# Reading a nanobody's grip on an endonuclease/exonuclease/phosphatase family protein

What is being bound, and how does the starting design sit on it? The target is an endonuclease/exonuclease/phosphatase family protein from Bacillaceae, perhaps one domain of it. The binder is a nanobody, and residue numbers simply count along each chain. Structures and outcomes alike come from a computational model scoring predicted interfaces, not from measurement.

Target sequence: MLKILTWNINKGGSLQRINSIGQQINKHSADIVLLSEYWCGDKGVELQKQLSEYGYDYIVTSNGQPKQNHLLFASRYPFDVIPSSYQREKNKERWLEIKLIQQDLHILGIHIPTSQDNKTFG

Starting design: QVQLVESGGGSVQAGGSLRLSCAASGQTSSLLSMGWFRQAPGKEREGVAALNTYDGKTYYADSVKGRFTVSLDNAKNTVYLQMNSLKPEDTALYYCAAGRTLLGKRIPKASFNYWGQGTQVTVSA

Here is the predicted structure of the unmutated complex.
Amino acid sequence: MLKILTWNINKGGSLQRINSIGQQINKHSADIVLLSEYWCGDKGVELQKQLSEYGYDYIVTSNGQPKQNHLLFASRYPFDVIPSSYQREKNKERWLEIKLIQQDLHILGIHIPTSQDNKTFG
Amino acid sequence: QVQLVESGGGSVQAGGSLRLSCAASGQTSSLLSMGWFRQAPGKEREGVAALNTYDGKTYYADSVKGRFTVSLDNAKNTVYLQMNSLKPEDTALYYCAAGRTLLGKRIPKASFNYWGQGTQVTVSA
């Protein structure tokens, strides 16, 4: 059975918190990890290194500007990214769909905007 | 945003060499991977050679190992592909690519967020 972990990491925080996040992900031993509010800075790089060290060899982030809240998938299994028309609009960083190749399973990650964000969503 | 500009493509006889260059500009500090893909007519775009920008670890398709070398000049934000012992089957449109994810074991297209326009490499028998 496929185990999926999802976690809103709120930009990651300190390096100590990044290490704690990595350790908790490793402890849960999920097959697929979906992070929301991932940021692409130095601490995001460190988290990716830890994920790779823990056996998540297949990582992708949502598209968009580096300094935004992104979605990140980390997987023990190979996947394809499924493109969508949503990637042409604002908030493309809030939508990320993968297809697990061997399992033939689609997983859609969404970071739904708040009411404030919802006024600009679309 | 990141812009990628390739150069160095052209025509060469089998057994020859070419060196491709790709200059990256814009918000390059978030890039974790850079490399090269190629697409021959009627075929899927395939990963050729790439590296992790953080530690310089390199990855190659089996078909090019020992013949191609990928390298990065951090000062110029430029990735190179040295192609030696070229064969007619290396003929393709070569794309520079850059991504915000570390490479693990493969050069998957999905790991790359930014793409150049491509440069043609043609190898005559």

In the starting model, CDR3 does most of the work. R100 and L102 each make a backbone H-bond to the target's Q48, and L102 also rests against Q48 and K49. T101 lies over Q48, I59 and V60, while K105 forms a salt bridge with the target's D57. Further along the loop, A110 touches V81, the S111 side chain H-bonds to the backbone of I59, and N113 H-bonds to N63. CDR1 adds L32 against the target's V45, and CDR2 adds Y54 against V45 and K49. This design is the first template; each mutant below is compared with the template of its moment.

## 1. What does L31I do in CDR1?

The swap is predicted to be neutral, so the template keeps L31. Neither L31 nor I31 has a lasting contact with the target, which fits the flat result: one greasy side chain replaces another of the same size. Elsewhere, G104 gains a backbone H-bond with the target's D57, while R100 loses its H-bond to the backbone of S62.

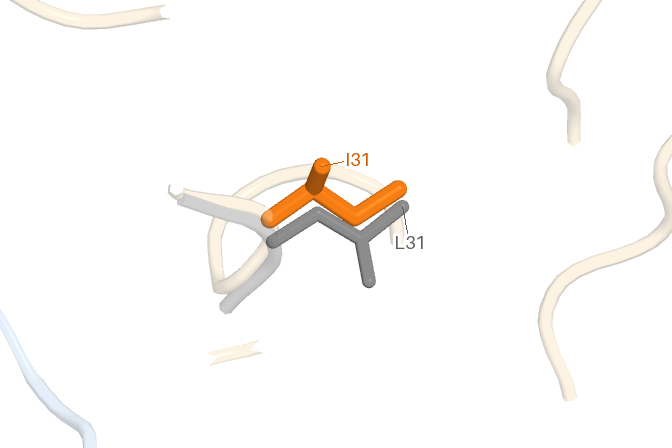
Close-up of L31I in CDR1, old side chain gray and new one orange; no target residue is close enough to be drawn. Here and below, any dashes link polar atoms that lie close in one sampled model; only those that persist from model to model count as bonds in the text.

## 2. What if T101 in CDR3 loses its side chain, as T101G?

Predicted affinity increases, and T101G enters the template. That is surprising from the contacts at this position, because T101 covers the target's Q48, I59 and V60, whereas G101 only grazes Q48 and I59. The model shows new contacts elsewhere: S30 with C40, R100 with T61 and A110 with D80. Perhaps less bulk at 101 lets the rest of the interface settle, but the contacts do not prove it.

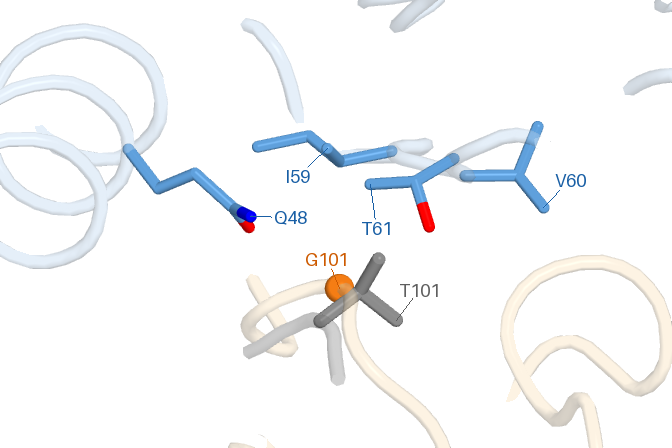
Close-up of T101G with the target's Q48, I59, V60 and T61.

## 3. Does a negative charge at CDR1 position 30, S30D, matter?

The mutant scores level with the template, which keeps S30. Both S30 and D30 lie against the target's C40 and P66. Neither neighbour is charged, so the new charge probably finds no partner here.

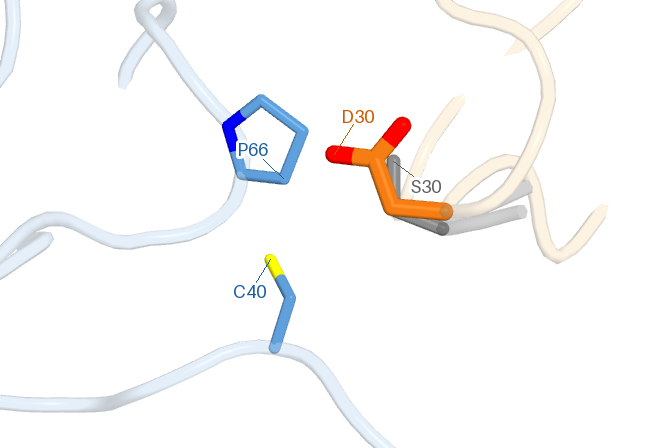
Close-up of S30D with the target's C40 and P66.

## 4. Can L102 in CDR3 turn polar, as L102N?

On this template the swap is predicted to be deleterious, and L102 stays. The backbone H-bond to the target's Q48 survives the change. The side chain, however, trades its packing against Q48 and K49 for an H-bond to S52. The likely reading is that one polar contact does not repay the lost packing in this setting.

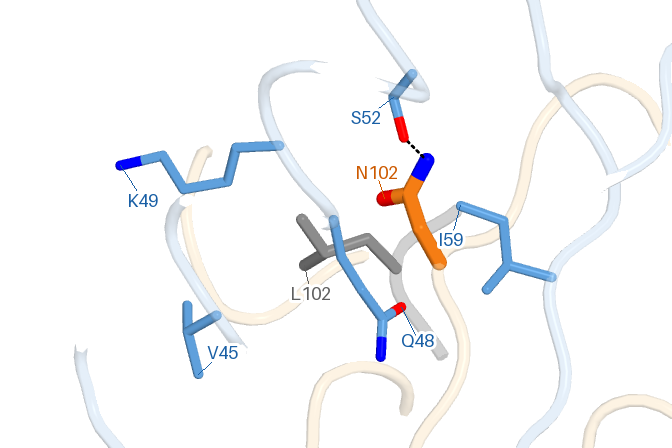
Close-up of L102N with the target's V45, Q48, K49, S52 and I59.

## 5. What if L32F in CDR1 is paired with L102G in CDR3?

The mutant scores far below the template, and neither swap is kept. Before the change, L32 sits on the target's V45 and Q48, and L102 covers Q48 and K49 beside its backbone H-bond to Q48. The model cannot place the double mutant reliably, so there are no new contacts to interpret. One swap adds an aromatic ring and the other removes a side chain altogether; the pair alone cannot say which does more harm.

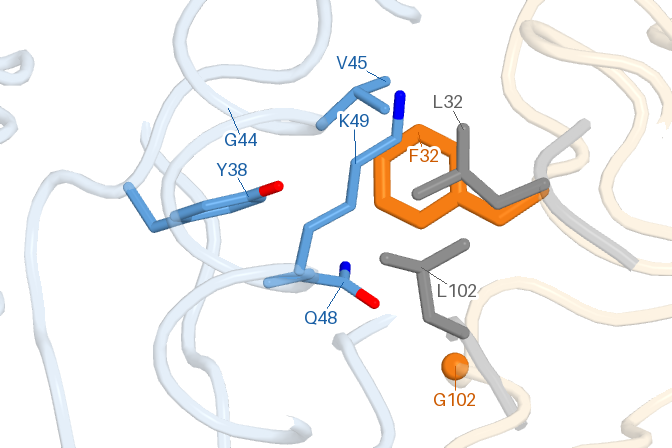
Close-up of L32F and L102G with the target's Y38, G44, V45, Q48 and K49.

## 6. Does Q27 in CDR1 need its polar end, or will Q27M do?

The swap makes no real difference to predicted affinity, and the template keeps Q27. Q27 H-bonds to the target's Q65 and touches P66; M27 gives up the H-bond but still lies against P66. That single H-bond seems to count for little in the model.

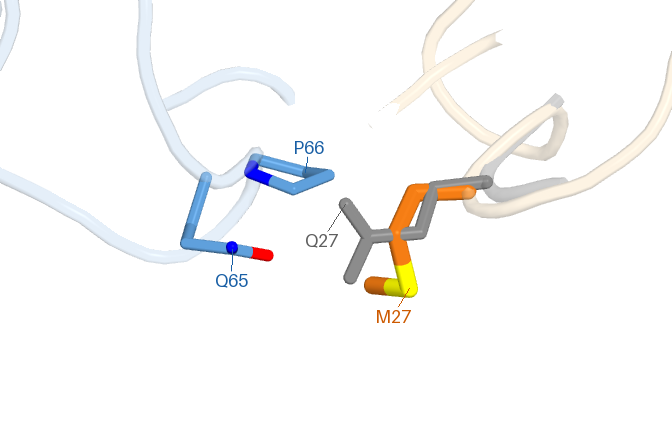
Close-up of Q27M with the target's Q65 and P66.

## 7. What does L32F do by itself?

The modelled interface deteriorates, so L32 remains. L32 contacts the target's V45 and Q48, while F32 keeps only Q48. Y54 also loses its contact with K49, and S111 its H-bond to the backbone of I59. A larger, aromatic side chain probably fits less well beside V45. This isolates one half of the earlier pair, which fell further.

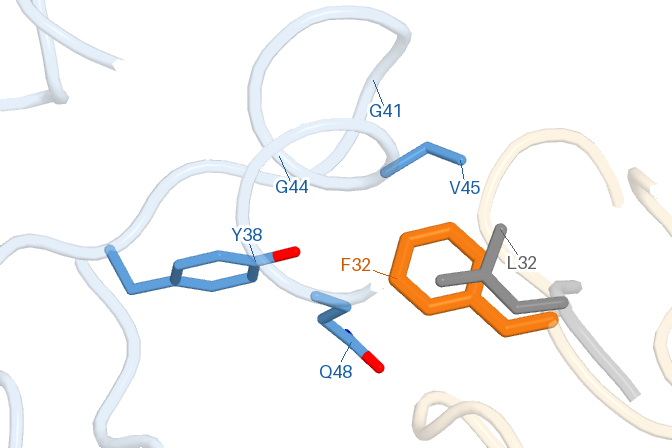
Close-up of L32F with the target's Y38, G41, G44, V45 and Q48.

## 8. Is there room for a larger side chain at CDR3 position 110, as in A110V?

The mutant scores below the template, and A110 is retained. A110 touches the target's F79 and D80; V110 touches only F79. Nearby, R100 exchanges its packing on T61 for an H-bond to the same residue. The added bulk at 110 is the likeliest problem.

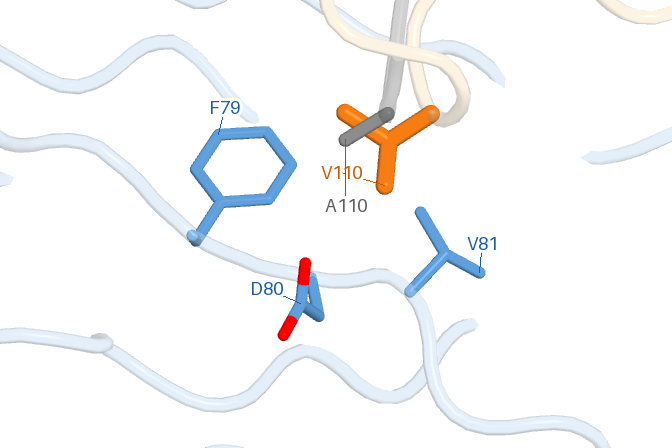
Close-up of A110V with the target's F79, D80 and V81.

## 9. What if G104E and A110L, both in CDR3, arrive together?

Predicted affinity decreases sharply, and the template is unchanged. G104 lightly brushes the target's S52 and D57, and A110 sits against F79 and D80. With both swaps the model gives no reliable placement, so the new contacts are unknown. E104 would bring negative charge towards the acidic D57, a plausible cause, but the larger L110 may share the blame.

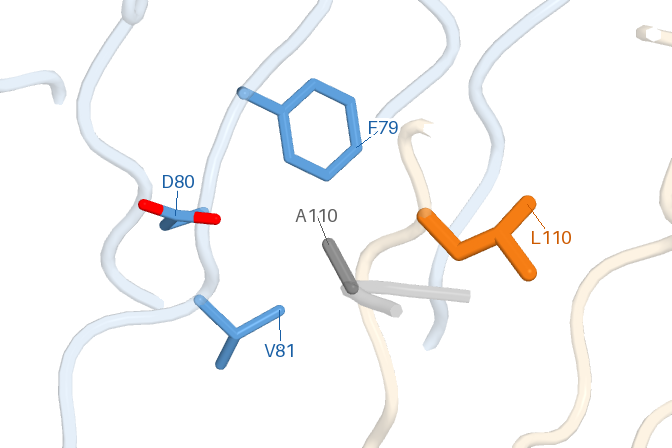
Close-up of A110L with the target's F79, D80 and V81.

## 10. How does CDR3 take three changes, L103Y, R106F and Y114T?

This triple mutant is predicted to be strongly deleterious, and none of it is kept. The original residues have only light contacts: L103 with the target's S52, R106 with Y58 and Y114 with G64. The model finds no dependable arrangement for the mutant. Losing the positive charge of R106 near an acidic patch could hurt, but the three effects cannot be separated.

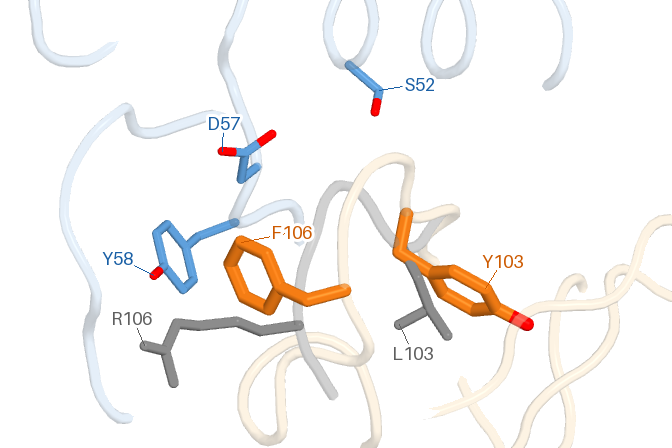
Close-up of R106F and L103Y with the target's S52, D57 and Y58.

## 11. What if S30D and L102N return, now alongside K105R?

The modelled interface improves, and all three swaps join the template. D30 contacts the target's C40 and P66, just as S30 does. N102 keeps the backbone H-bond to Q48 and adds one to S52, this time without giving up its packing on Q48 and K49. K105 merely touches D57 in this template, whereas R105 forms a salt bridge with it. R106 also gains contact with Y58, though A110 loses D80. Opposite charges meeting at D57 offer a sensible explanation, but the gain belongs to the combination.

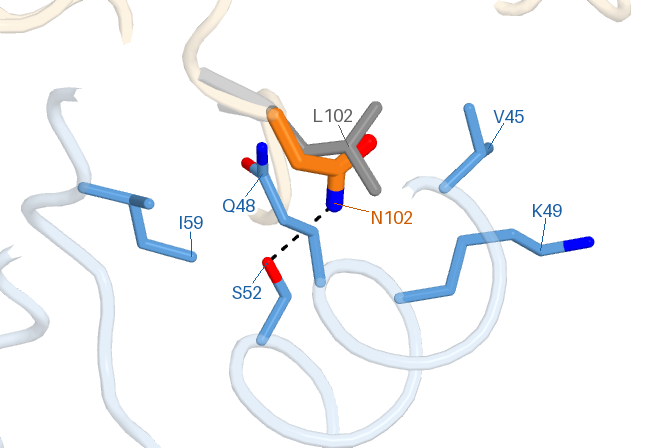
Close-up of L102N with the target's V45, Q48, K49, S52 and I59.

## 12. What do G101S and R106K do together in CDR3?

The pair scores above the template, and both swaps are carried forward. G101 only skims the target's Q48 and I59; the S101 side chain H-bonds to the backbone of I59 and rests on that residue. At 106 the change looks less favorable, since R106 has a salt bridge with D57 and an H-bond to Y58, while K106 keeps only packing on both. R105 gains packing on D57. The small polar side chain at 101 is the clearer source of benefit, though neither swap is tested alone.

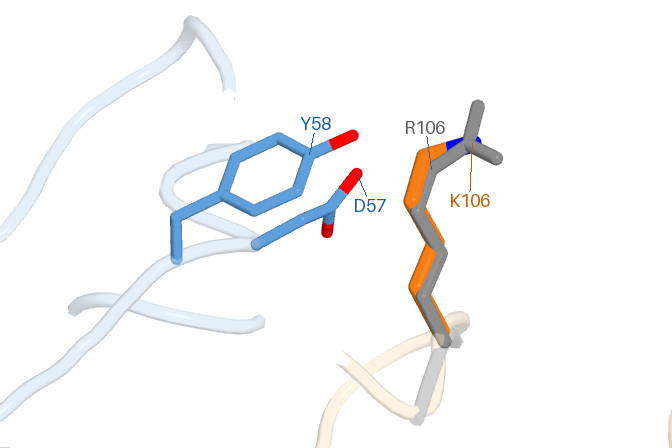
Close-up of R106K with the target's D57 and Y58.

## 13. Can the loop accept N102Q, L103T and K106R at once?

Predicted affinity falls far below that of the template, which stays as it is. Q102 retains the backbone H-bond to the target's Q48 and some packing there, but loses K49 and the H-bond to S52. T103 loses the slight touch L103 has on S52, and R106 has weaker contact with D57 and Y58 than K106. Q27's H-bond to Q65 and R105's packing on D57 vanish too. The longer Q102 may no longer suit S52, yet the blame cannot be divided among the three.

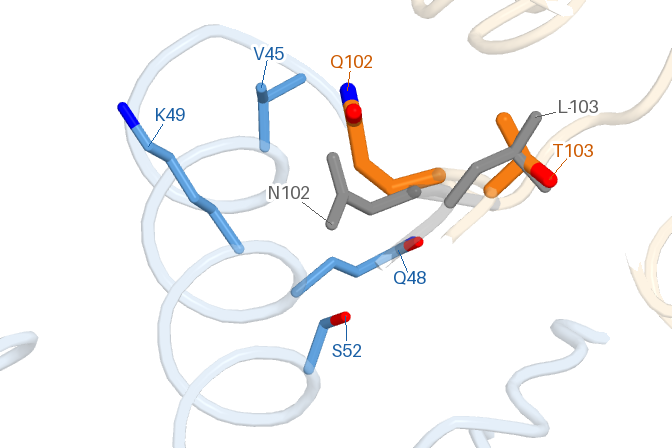
Close-up of N102Q and L103T with the target's V45, Q48, K49 and S52.

## 14. Would a larger polar side chain serve CDR3 position 111, as in S111N?

The swap is predicted to be beneficial, and N111 enters the template. The S111 side chain H-bonds to the backbone of the target's I59. N111 does the same, adds the backbone of D57, and lies against Y58 and I59. R105 loses packing on D57 and K106 loses Y58, but the longer amide side chain apparently more than compensates.

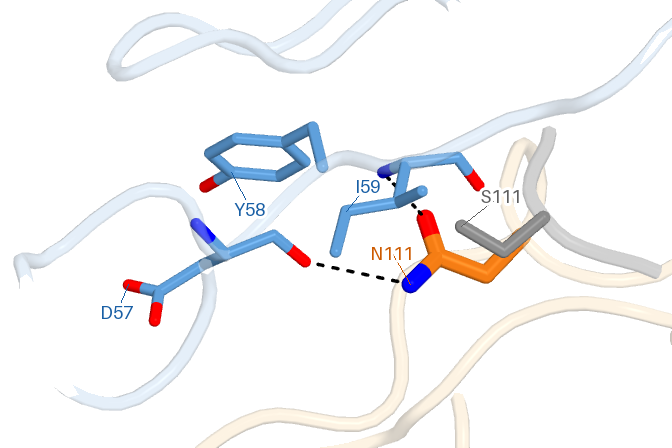
Close-up of S111N with the target's D57, Y58 and I59.

## 15. What if G104T comes with a reversed charge, R105E?

The mutant scores far below the template, and both swaps are dropped. T104 actually gains contacts, packing on the target's S52 and D57 and H-bonding to D57, and N113 gains an H-bond to N63. Meanwhile R105's salt bridge with D57 gives way to E105, another negative charge beside it. Repulsion there probably outweighs the gains, although G104T is not tested separately.

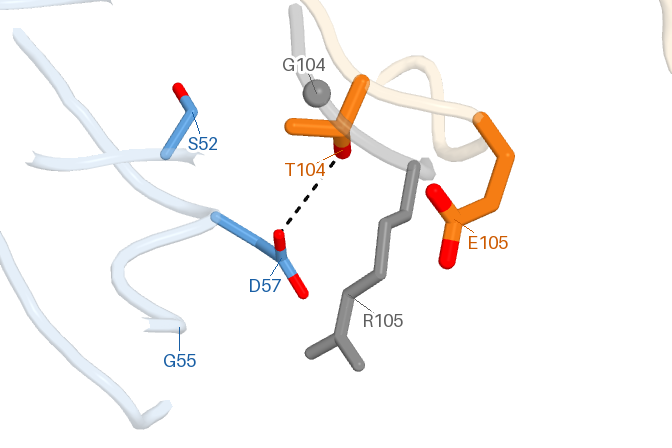
Close-up of G104T and R105E with the target's S52, G55 and D57.

## 16. Can R105 be replaced by a neutral, greasy side chain, R105M?

Predicted affinity again drops by a large margin, and R105 stays. M105 lies on the target's Y58 and P78, but the salt bridge with D57 is gone. The whole modelled pose shifts: Q27 loses Q65, Y54 loses V45 and R100 loses its H-bond to the backbone of T61. New contacts from D30 to the backbone of G41, L32 to Q48 and R100 to C40 do not rescue the score. As a lone swap, this suggests that positive charge at 105 matters.

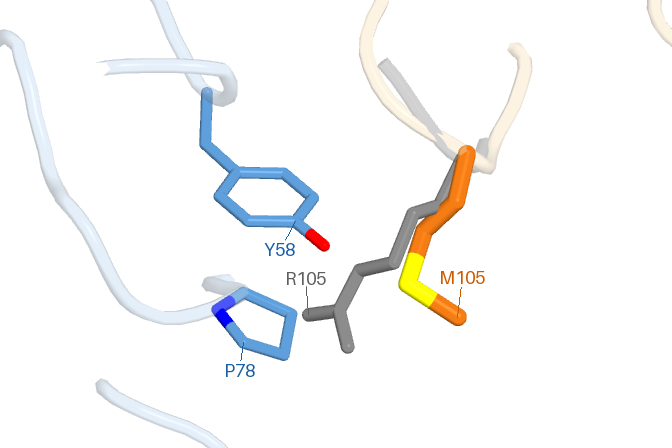
Close-up of R105M, the old binder laid onto the new pose, with the target's Y58 and P78.

## Which design leads, and what does this target want?

The best design is the template carrying S30D, T101S, L102N, K105R, R106K and S111N, predicted to bind far more strongly than the starting design.

Final design: QVQLVESGGGSVQAGGSLRLSCAASGQTSDLLSMGWFRQAPGKEREGVAALNTYDGKTYYADSVKGRFTVSLDNAKNTVYLQMNSLKPEDTALYYCAAGRSNLGRKIPKANFNYWGQGTQVTVSA

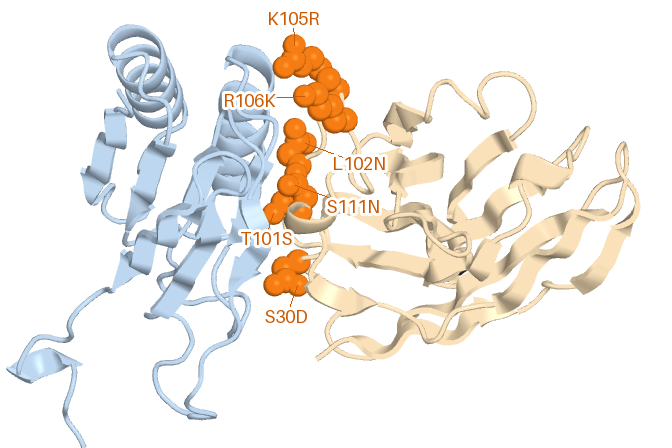
The whole final complex, target pale blue and binder pale orange, with the side chains that differ from the start as orange spheres.

What carries the interface? Mostly CDR3. The predictions favor positive charge at 105 to meet the target's D57: neutral M costs a great deal by itself, and acidic E fails within a pair. K106 also reaches D57 in the final model, but its preference over R is never isolated. At 111, N is favored by a clean single swap, with H-bonds to the backbones of D57 and I59.

Where does size matter? Position 101 favors small side chains: G improves on T, and S, arriving with R106K, does better still. Position 110 favors A, since V alone is worse and L appears in a failed pair. At 32, L suits the target's V45 better than F.

What depends on context? N102 loses out alone but belongs to a winning combination, where it reaches S52 and keeps its packing. Positions 27, 30 and 31 tolerate the single swaps tried. G104 is best left alone for now, as both replacements come in poorly scoring pairs. R100 and Y54 are never varied, so their contacts suggest value without testing it.

What should be avoided? Above all, negative charge near D57, then extra bulk at 32 and 110.